A tyrosine on one of the target's helices stands out in this site, with serines and a leucine nearby and a cluster of acidic side chains on the neighboring strands and loops. The target is a nuclear transport factor 2 family protein from Bacillaceae, and its partner is a helical minibinder of 75 residues.

Target sequence: MKRIFVVILFFMLAGCGADPDQFTVVEGTEAEEVEEFVKKYKQKMVEAFNTGDFNELEAYLITNNSFYHSLRRYISDSHSEGTTKVLNDFIVETVYKDEIDEYHVDVKESVTLIEYGQEKIVERDVRFEVIRGGTGTLRIVTIRQRK

Starting binder: MNIFILIQIIIDYEIFKIKFKIYEDDEEKYEAAYRMRRRLARYKKKYPEFEDFIDELLFELEKIAAPYMYKQLKQ

Co-folded model of the target and the binder:
């Protein structure tokens, strides 16, 4: 009796500690759909950044998560300070899918940031995390820098 | 209802909050929140019976993470 109870507790504790990401490369039409979604998002994000108008981004986002609130604030603050962006390049390298059916999209991007009359080229390796909701609609969960 | 799984989820989340409080670097805080979100998402898929409870934790987690996500975007 006690040994069985201890074994059960051990399995529960062991189950909570594992945290490996298990990615599979996505190809074909599924990958093309996700790739096109993140490209459209980036175009709309740059437009919103330059105009201060967040409305067209709403369809790409999960309402009320940390990314949503932070992006809204970032665009509002940047527009108030007169900052603008130009998208120079946006190269989707690989689309992955993980064990919980979330997409991870590796991208190399280049943006010219214009602040106070000064231009700065910013190049980043980023990973977009994307989910498909119950209606089949894609949404950005978050974006991470890979470096 | 499997109370042991629920207790496990609660313990994981409380440990996260302790780590988050202890970490001084904004990048470490963000990473801790990101990894906790991933773990909660895995729990939700594996134990759909706890979806409502996990969604409450995710809602709190997203509010905790928001300032650090903003700092990431400004980079």
């Amino acid at each position: 009796m006690k040994r069985i109870f201890v074994v059960i507790l051990f399995f529960m504790l062991a189950g909570c500690g594992a945290d490996p990401d298990q990615f599979t490369v996505v190809e074909g039409t599924e990958a093309e759909e996700v790739e096109e979604f993140v490209k459209k998002y980036k175009q709309k994000m740059v437009e919103a950044f330059n105009t201060g108008d967040f409305n067209e981004l709403e369809a790409y986002l999960i309402t009320n998560n940390s990314f949503y609130h932070s992006l809204r604030r970032y665009i509002s603050d940047s527009h108030s300070e007169g900052t603008t962006k130009v998208l120079n390049d946006f190269i989707v390298e690989t689309v992955y899918k993980d064990e919980i059916d979330e997409y991870h999209v590796d991208v190399k991007e280049s943006v010219t940031l214009i602040e106070y009359g000064q231009e700065k080229i910013v190049e980043r390796d980023v990973r977009f995390e994307v989910i498909r909701g119950g209606t089949g609609t894609l949404r950005i969960v978050t974006i991470r820098q890979r470096k | 209802m499997n109370i042991f799984i629920l207790i496990q989820i609660i313990i994981d989340y409380e440990i996260f909050k302790i780590k988050f409080k202890i970490y001084e670097d904004d990048e470490e805080k963000y990473e801790a929140a990101y990894r906790m979100r991933r773990r909660l998402a895995r729990y939700k898929k594996k134990y759909p019976e706890f979806e409502d409870f996990i969604d409450e934790l995710l809602f709190e987690l997203e509010k905790i993470a928001a300032p650090y996500m903003y700092k990431q975007l400004k980079q």

All structures and outcomes here are computed, and none is measured. In the starting model, binder helix 2 presents arginines and a lysine to the acidic cluster, while helix 3 lies along the target helix bearing S66, S70 and Y74. Each mutant is made from the best binder so far, called the reference, and compared with it.

How does the starting binder respond to A41L/E51R/Q75I?

Computed binding goes down. Binder L41 rests against target I100, which alanine only grazed, and I75 meets target Q145 while its backbone hydrogen-bonds to target Y74 and K85. Position 51 has no lasting contact. Elsewhere, binder E62 loses its packing against target N65 and S66, which may offset the additions. The starting design remains the reference.

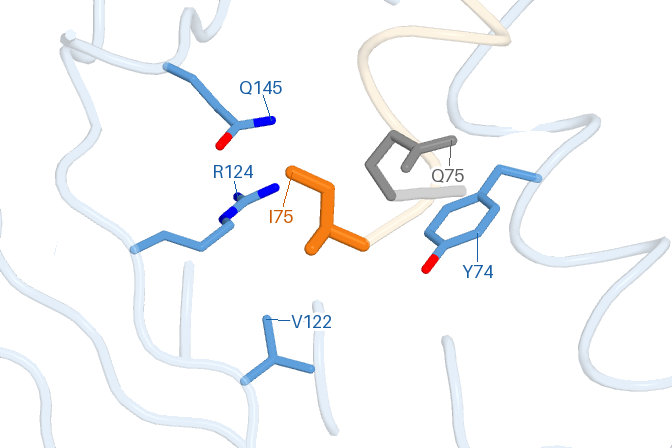
Q75I near target Y74, R124 and Q145, with the old side chain gray, the new one orange and target residues blue. Each close-up shows one of several predicted models, with close polar atoms joined by dashes; the discussion ignores those that don't recur across predictions.

What comes of R39Y/K45R/L73I?

Predicted binding is weaker. Tyrosine at binder position 39 gives up the salt bridge to target D19, whereas R45 preserves the one to target D101. I73 extends its packing to target F67 and I143, but binder A66 and Y70 lose some contact with that target helix. No single change can be blamed.

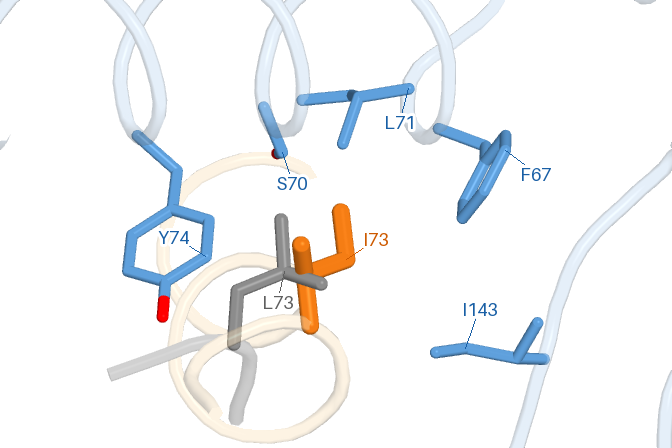
L73I among target F67, S70, L71, Y74 and I143.

Where does R39K/E60D/A65M leave the binder?

The modelled interface improves, and this mutant becomes the reference. Binder K39 only brushes target G15 and G17, without the old salt bridge to D19. D60 makes no steady contact, and M65 skims target S66 as alanine did. Binder R37 also loses its salt bridge to target E129, so the contacts do not explain the gain.

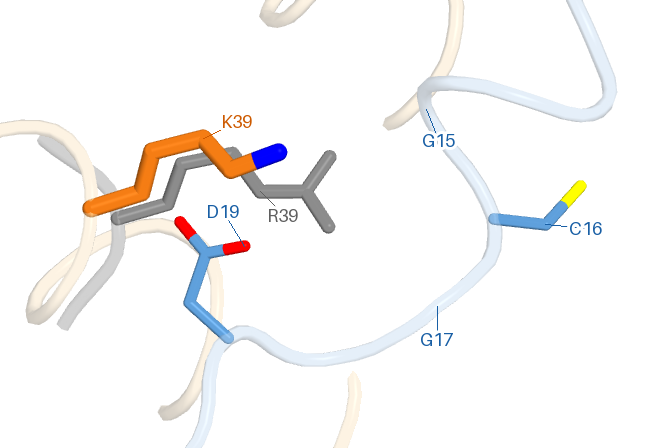
R39K beside target G15, G17 and D19.

How does R38Y/K74E compare with this reference?

It brings a large predicted loss. Binder R38 formed salt bridges with target D21, D98 and E102, while the neutral tyrosine hydrogen-bonds and packs only with D98. E74 still lies against target Y74. Both changes make the binder less positive, which probably suits this acidic site poorly.

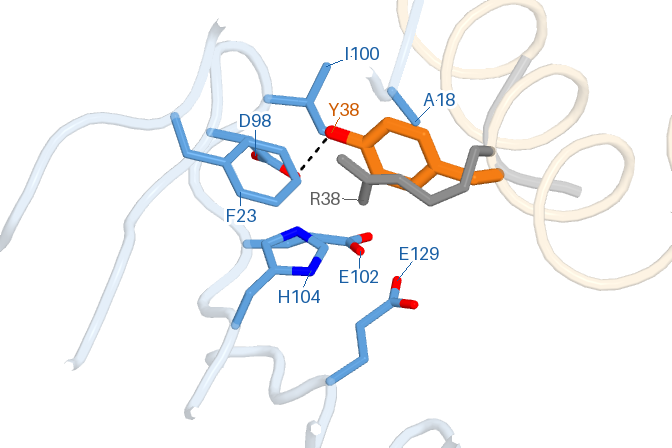
R38Y with target D98, E102, H104 and E129.

What happens with two histidines, R37H/Y70H?

Computed binding drops sharply. Binder Y70 lay across target S70, R73 and Y74 and hydrogen-bonded to D77, but the shorter histidine holds no steady contact. H37 has none either, although R37 was only lightly engaged in the reference. Losing the tyrosine therefore seems the likelier cause.

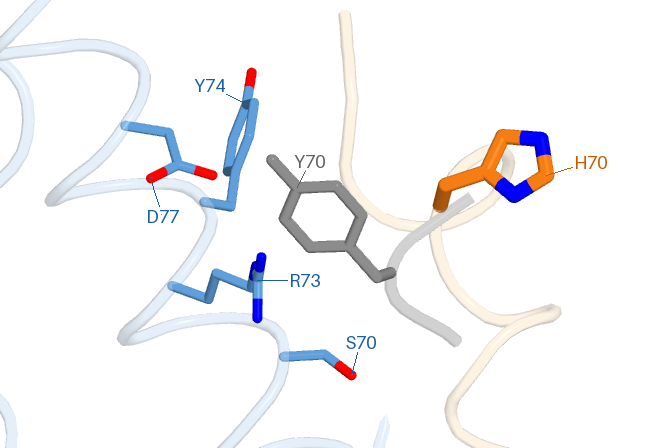
Y70H opposite target S70, R73, Y74 and D77.

Which way does Y34D/A66L move the prediction?

The modelled interface deteriorates. Binder Y34 hydrogen-bonded to target E129 and packed against E129 and R144. Aspartate removes the ring and sets a negative charge near E129, where repulsion is expected. L66 keeps alanine's contacts, while binder K45 lets go of target I100 and D101. New salt bridges from binder R37 apparently do not compensate.

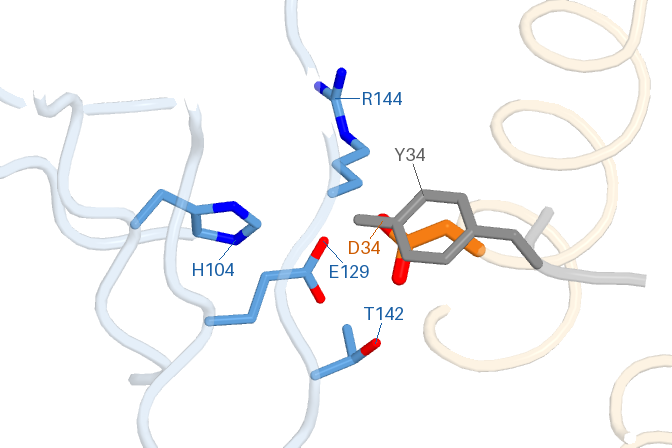
Y34D near target E129, T142 and R144.

What is the effect of Y34E/M69F/L73F?

This mutant is strongly disfavored by the calculation. No reliable binding arrangement emerges, so its contacts cannot be described. In the reference, binder Y34 faces target E129, and M69 and L73 fit against target F67 and S70. Charge repulsion and crowding by the new rings are both plausible, but neither is established.

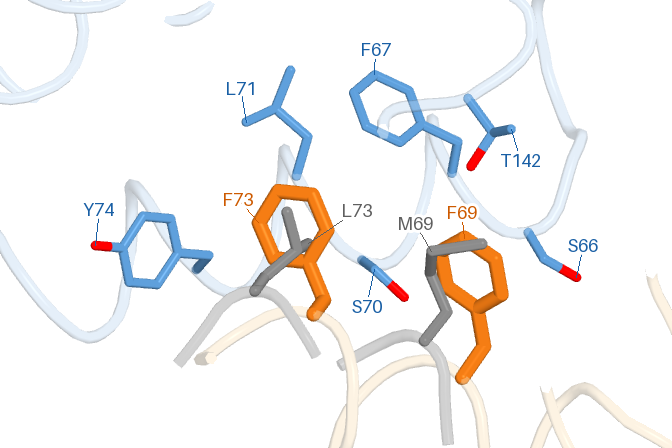
L73F and M69F with target F67, S70, L71 and Y74.

Suppose two glutamates become hydrophobic, as in E27L/E62I: what follows?

Predicted binding is much weaker. Binder position 27 has no steady partner before or after. E62, however, hydrogen-bonded to both the side chain and the backbone of target S66. Isoleucine still touches target N65 but can bond to S66 only through its own backbone, suggesting that the carboxylate matters here.

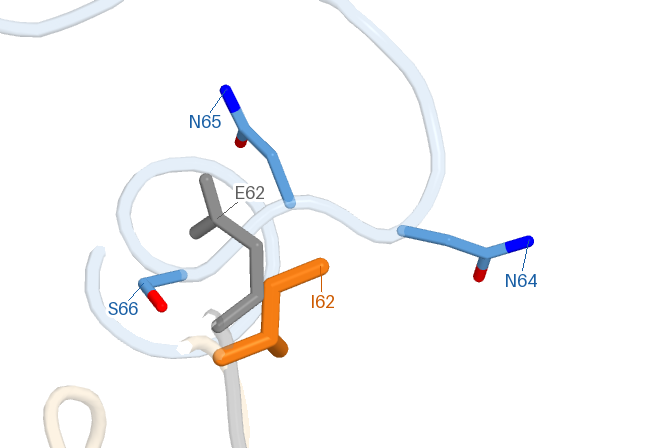
E62I next to target N64, N65 and S66.

How does Y30Q/A66T/Y70W fare?

The predicted loss is large. Binder W70 still covers target R73 and Y74 but lacks tyrosine's hydrogen bond to D77. T66 stops packing against target S66, Q30 loses a faint contact, and binder Y34 no longer hydrogen-bonds to target E129. An aromatic ring alone may be insufficient at position 70, though the accompanying changes leave that uncertain.

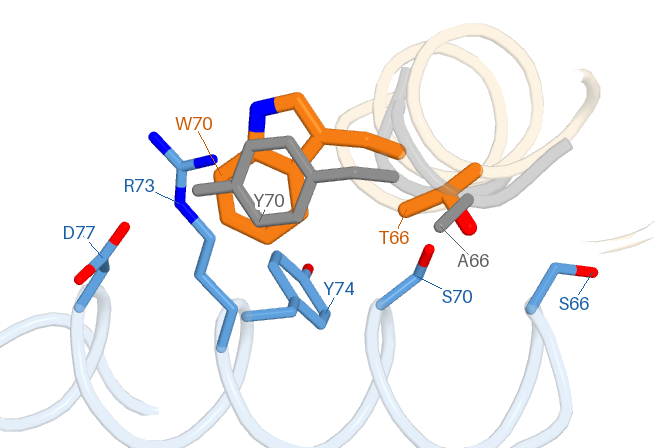
Y70W and A66T along target S66, S70, R73, Y74 and D77.

What does the calculation make of Y34W/R35P/Y70Q?

The modelled interface deteriorates badly, and the binder shifts on the target. Binder W34 packs against target E129, T142 and R144 without the former hydrogen bond, and Q70 retains only target R73 as a partner. Proline removes a light touch on target D19 and, lacking a backbone NH, may also distort helix 2.

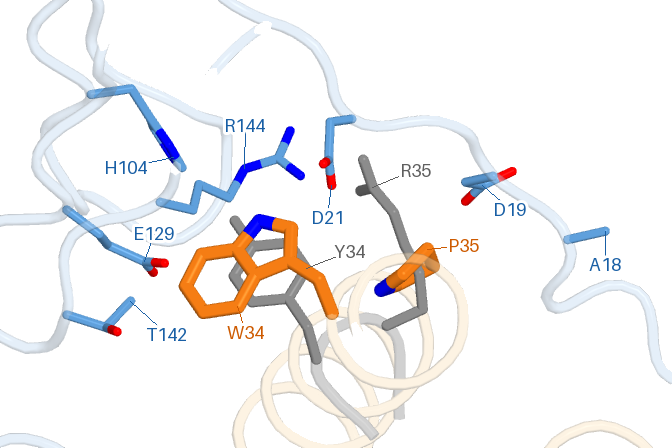
Y34W and R35P near target D19, D21, E129 and R144.

Does R35N/K39R/K74L raise or lower computed binding?

It goes down. Binder N35 loses the glancing contact with target D19, and the restored R39 hydrogen-bonds to the backbone of target G15 without recovering its original salt bridge. L74 rests on target Y74 as lysine did. Reduced positive charge could contribute, but the contacts offer no clear cause.

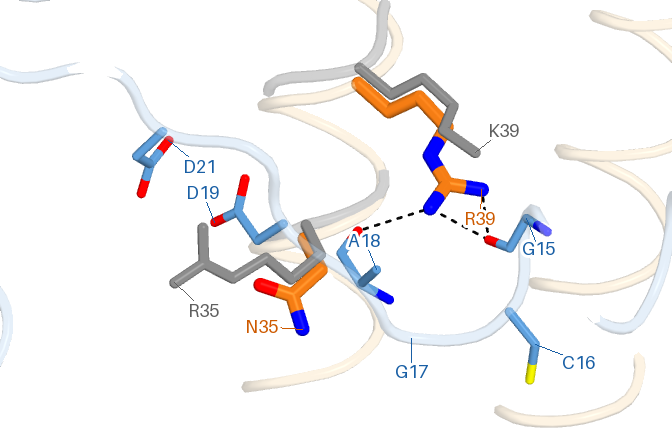
K39R and R35N beside target G15, D19 and D21.

What results from I15L/E62N/Y70E?

Computed binding falls steeply. Binder E70 gains a salt bridge to target R73 but forfeits the ring's packing and the hydrogen bond to target D77. N62 stays against target N65 without bonding to S66, and L15 loses a marginal contact with target M12. The new charge pair appears a poor exchange for what helix 3 gives up.

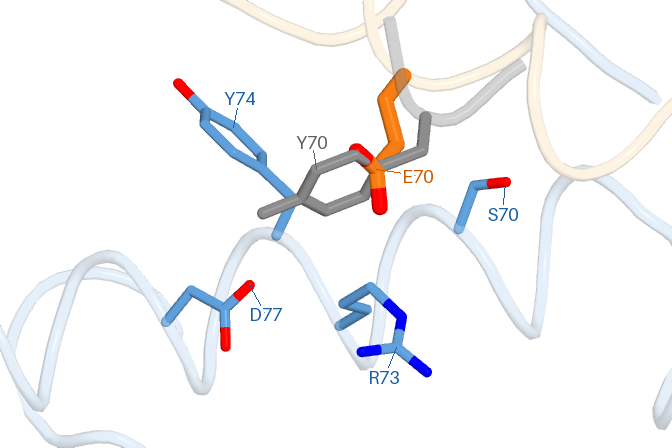
Y70E facing target S70, R73, Y74 and D77.

How does K21N/I64K/A66I measure up?

Predicted binding is stronger, and all three changes pass into the reference. Binder I66 keeps the packing against target S66 and the backbone hydrogen bond to S70, and its larger side chain also reaches target H69. Positions 21 and 64 have no steady target contact. The added packing is a reasonable explanation, although this mutant does not isolate it.

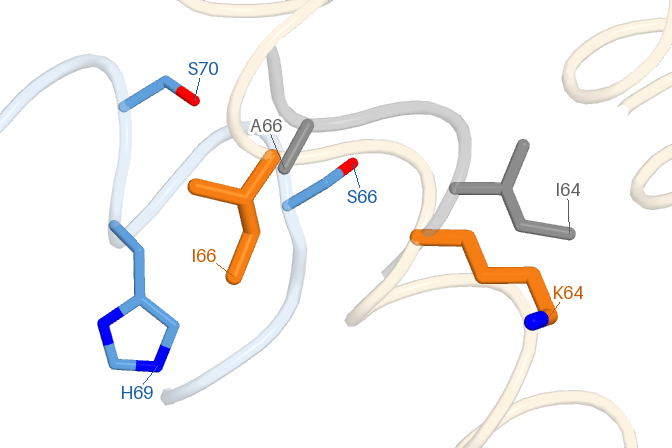
A66I and I64K with target S66, H69 and S70.

What follows from Y30F/Y34R/I66P?

A large predicted loss follows, and the binder cannot be placed with confidence. The changes remove the hydroxyl of binder Y30, the Y34 ring that lay against target E129 and R144, and the I66 side chain that reached target H69. Proline may also disrupt helix 3, but the causes cannot be separated.

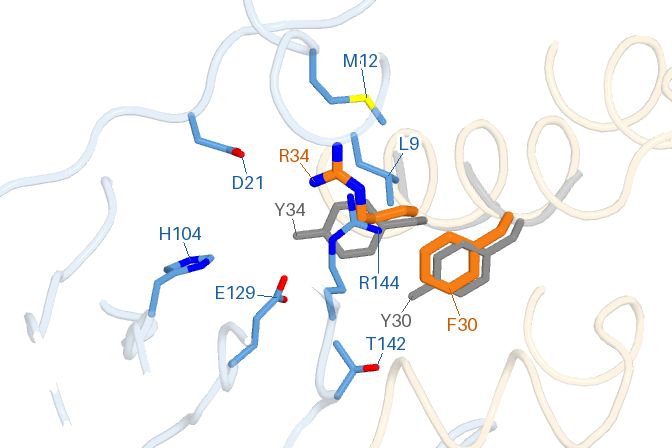
Y34R and Y30F, laid onto the earlier design's pose, near target E129, T142 and R144.

Where does E27D/D60E/I66A stand against the reference?

It is disfavored by the calculation. Binder A66 keeps the backbone hydrogen bond to target S70 but loses the packing against S66 and H69. Neither acidic swap involves a steady target contact. Together with the earlier gain that included A66I, this supports a role for isoleucine's packing.

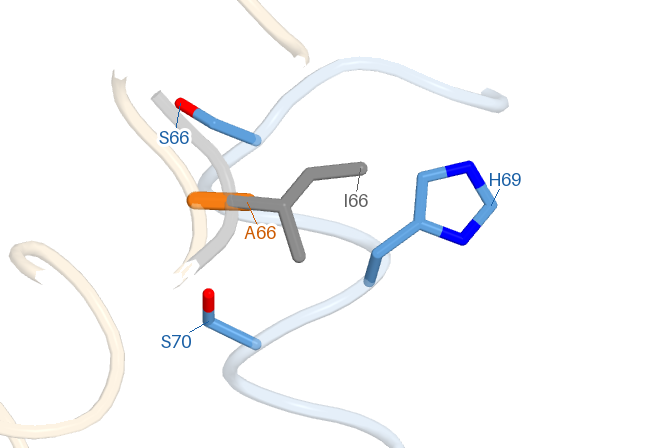
I66A beside target S66, H69 and S70.

What does A33G/K63M do?

Computed binding goes up, making this mutant the reference. Binder M63 lightly touches target N64 and H69, where lysine had no steady contact, and position 33 remains without a partner. Elsewhere, binder R37 forms salt bridges with target E102 and E129, and Y30 hydrogen-bonds to target R144. Helix 2 may settle differently, an indirect effect that either change could cause.

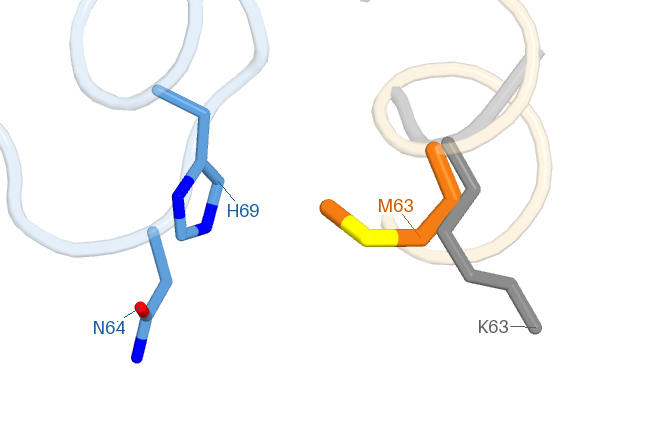
K63M near target N64 and H69.

How does the binder respond to M63E/L73V/Q75R?

Predicted binding weakens. Binder E63 loses methionine's light contacts. V73 still meets target S70, L71 and Y74 and adds F67, while R75 keeps the backbone hydrogen bond to target R124. Valine's lower helix preference might contribute, but the contacts alone say little about the loss.

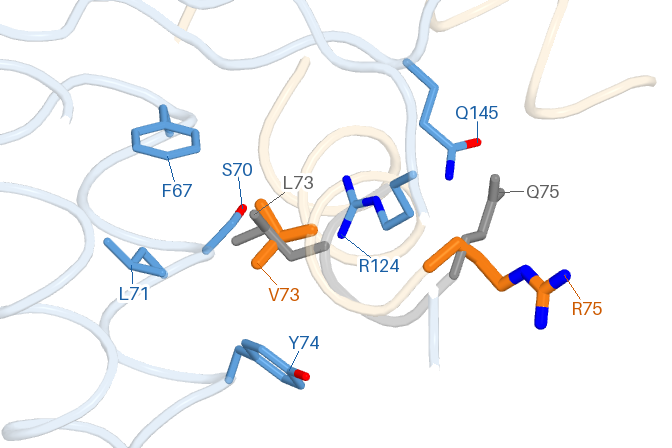
L73V and Q75R with target F67, L71, Y74 and R124.

The best design overall is the reference reached with A33G/K63M. It carries K21N/A33G/R39K/E60D/K63M/I64K/A65M/A66I, its predicted binding is much stronger than that of the start, and its interface is modelled with confidence.

Final binder: MNIFILIQIIIDYEIFKIKFNIYEDDEEKYEAGYRMRRKLARYKKKYPEFEDFIDELLFDLEMKMIPYMYKQLKQ

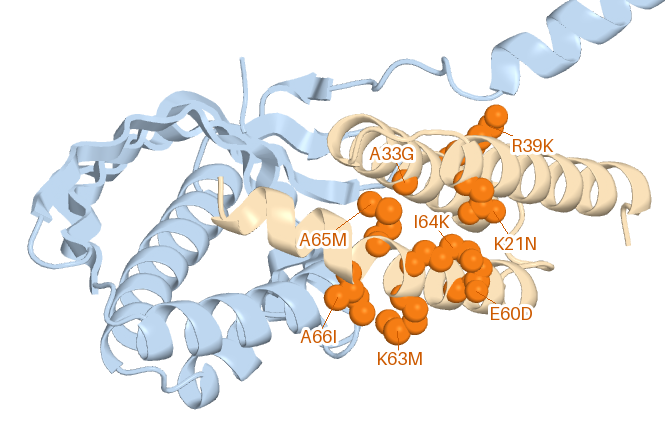
The whole final complex, with the target pale blue, the binder pale orange and side chains that differ from the start shown as orange spheres.

The predictions favor a binder that serves two kinds of surface. Toward the acidic cluster, helix 2 is best equipped with long, positive side chains. Binder R38 pairs with target D21, D98 and E102, binder R42 with target D19, D21 and E99, binder R37 with target E102 and E129, and binder K45 with target D101. Beside them, tyrosine at position 34 offers both a ring and a hydrogen bond to target E129, while binder Y30 and E31 engage target R144. The roles of R42 and E31 rest on modelled contacts alone, since neither is varied.

Along the target helix, the predictions favor packing combined with well-placed hydrogen bonds. That means binder glutamate at 62 for target S66, isoleucine at 66 for target S66 and H69, and tyrosine at 70 for target R73, Y74 and D77. Binder M69 and L73 supply nonaromatic hydrophobic surface around target S70.

The calculation disfavors mutants that put an acid at binder position 34, remove the charge at 38, replace E62 or Y70, place phenylalanines at 69 and 73, or introduce proline into either contact helix. Because every mutant combines changes, these preferences are inferences. The predicted gains all come from keeping the central contact residues and changing positions around them.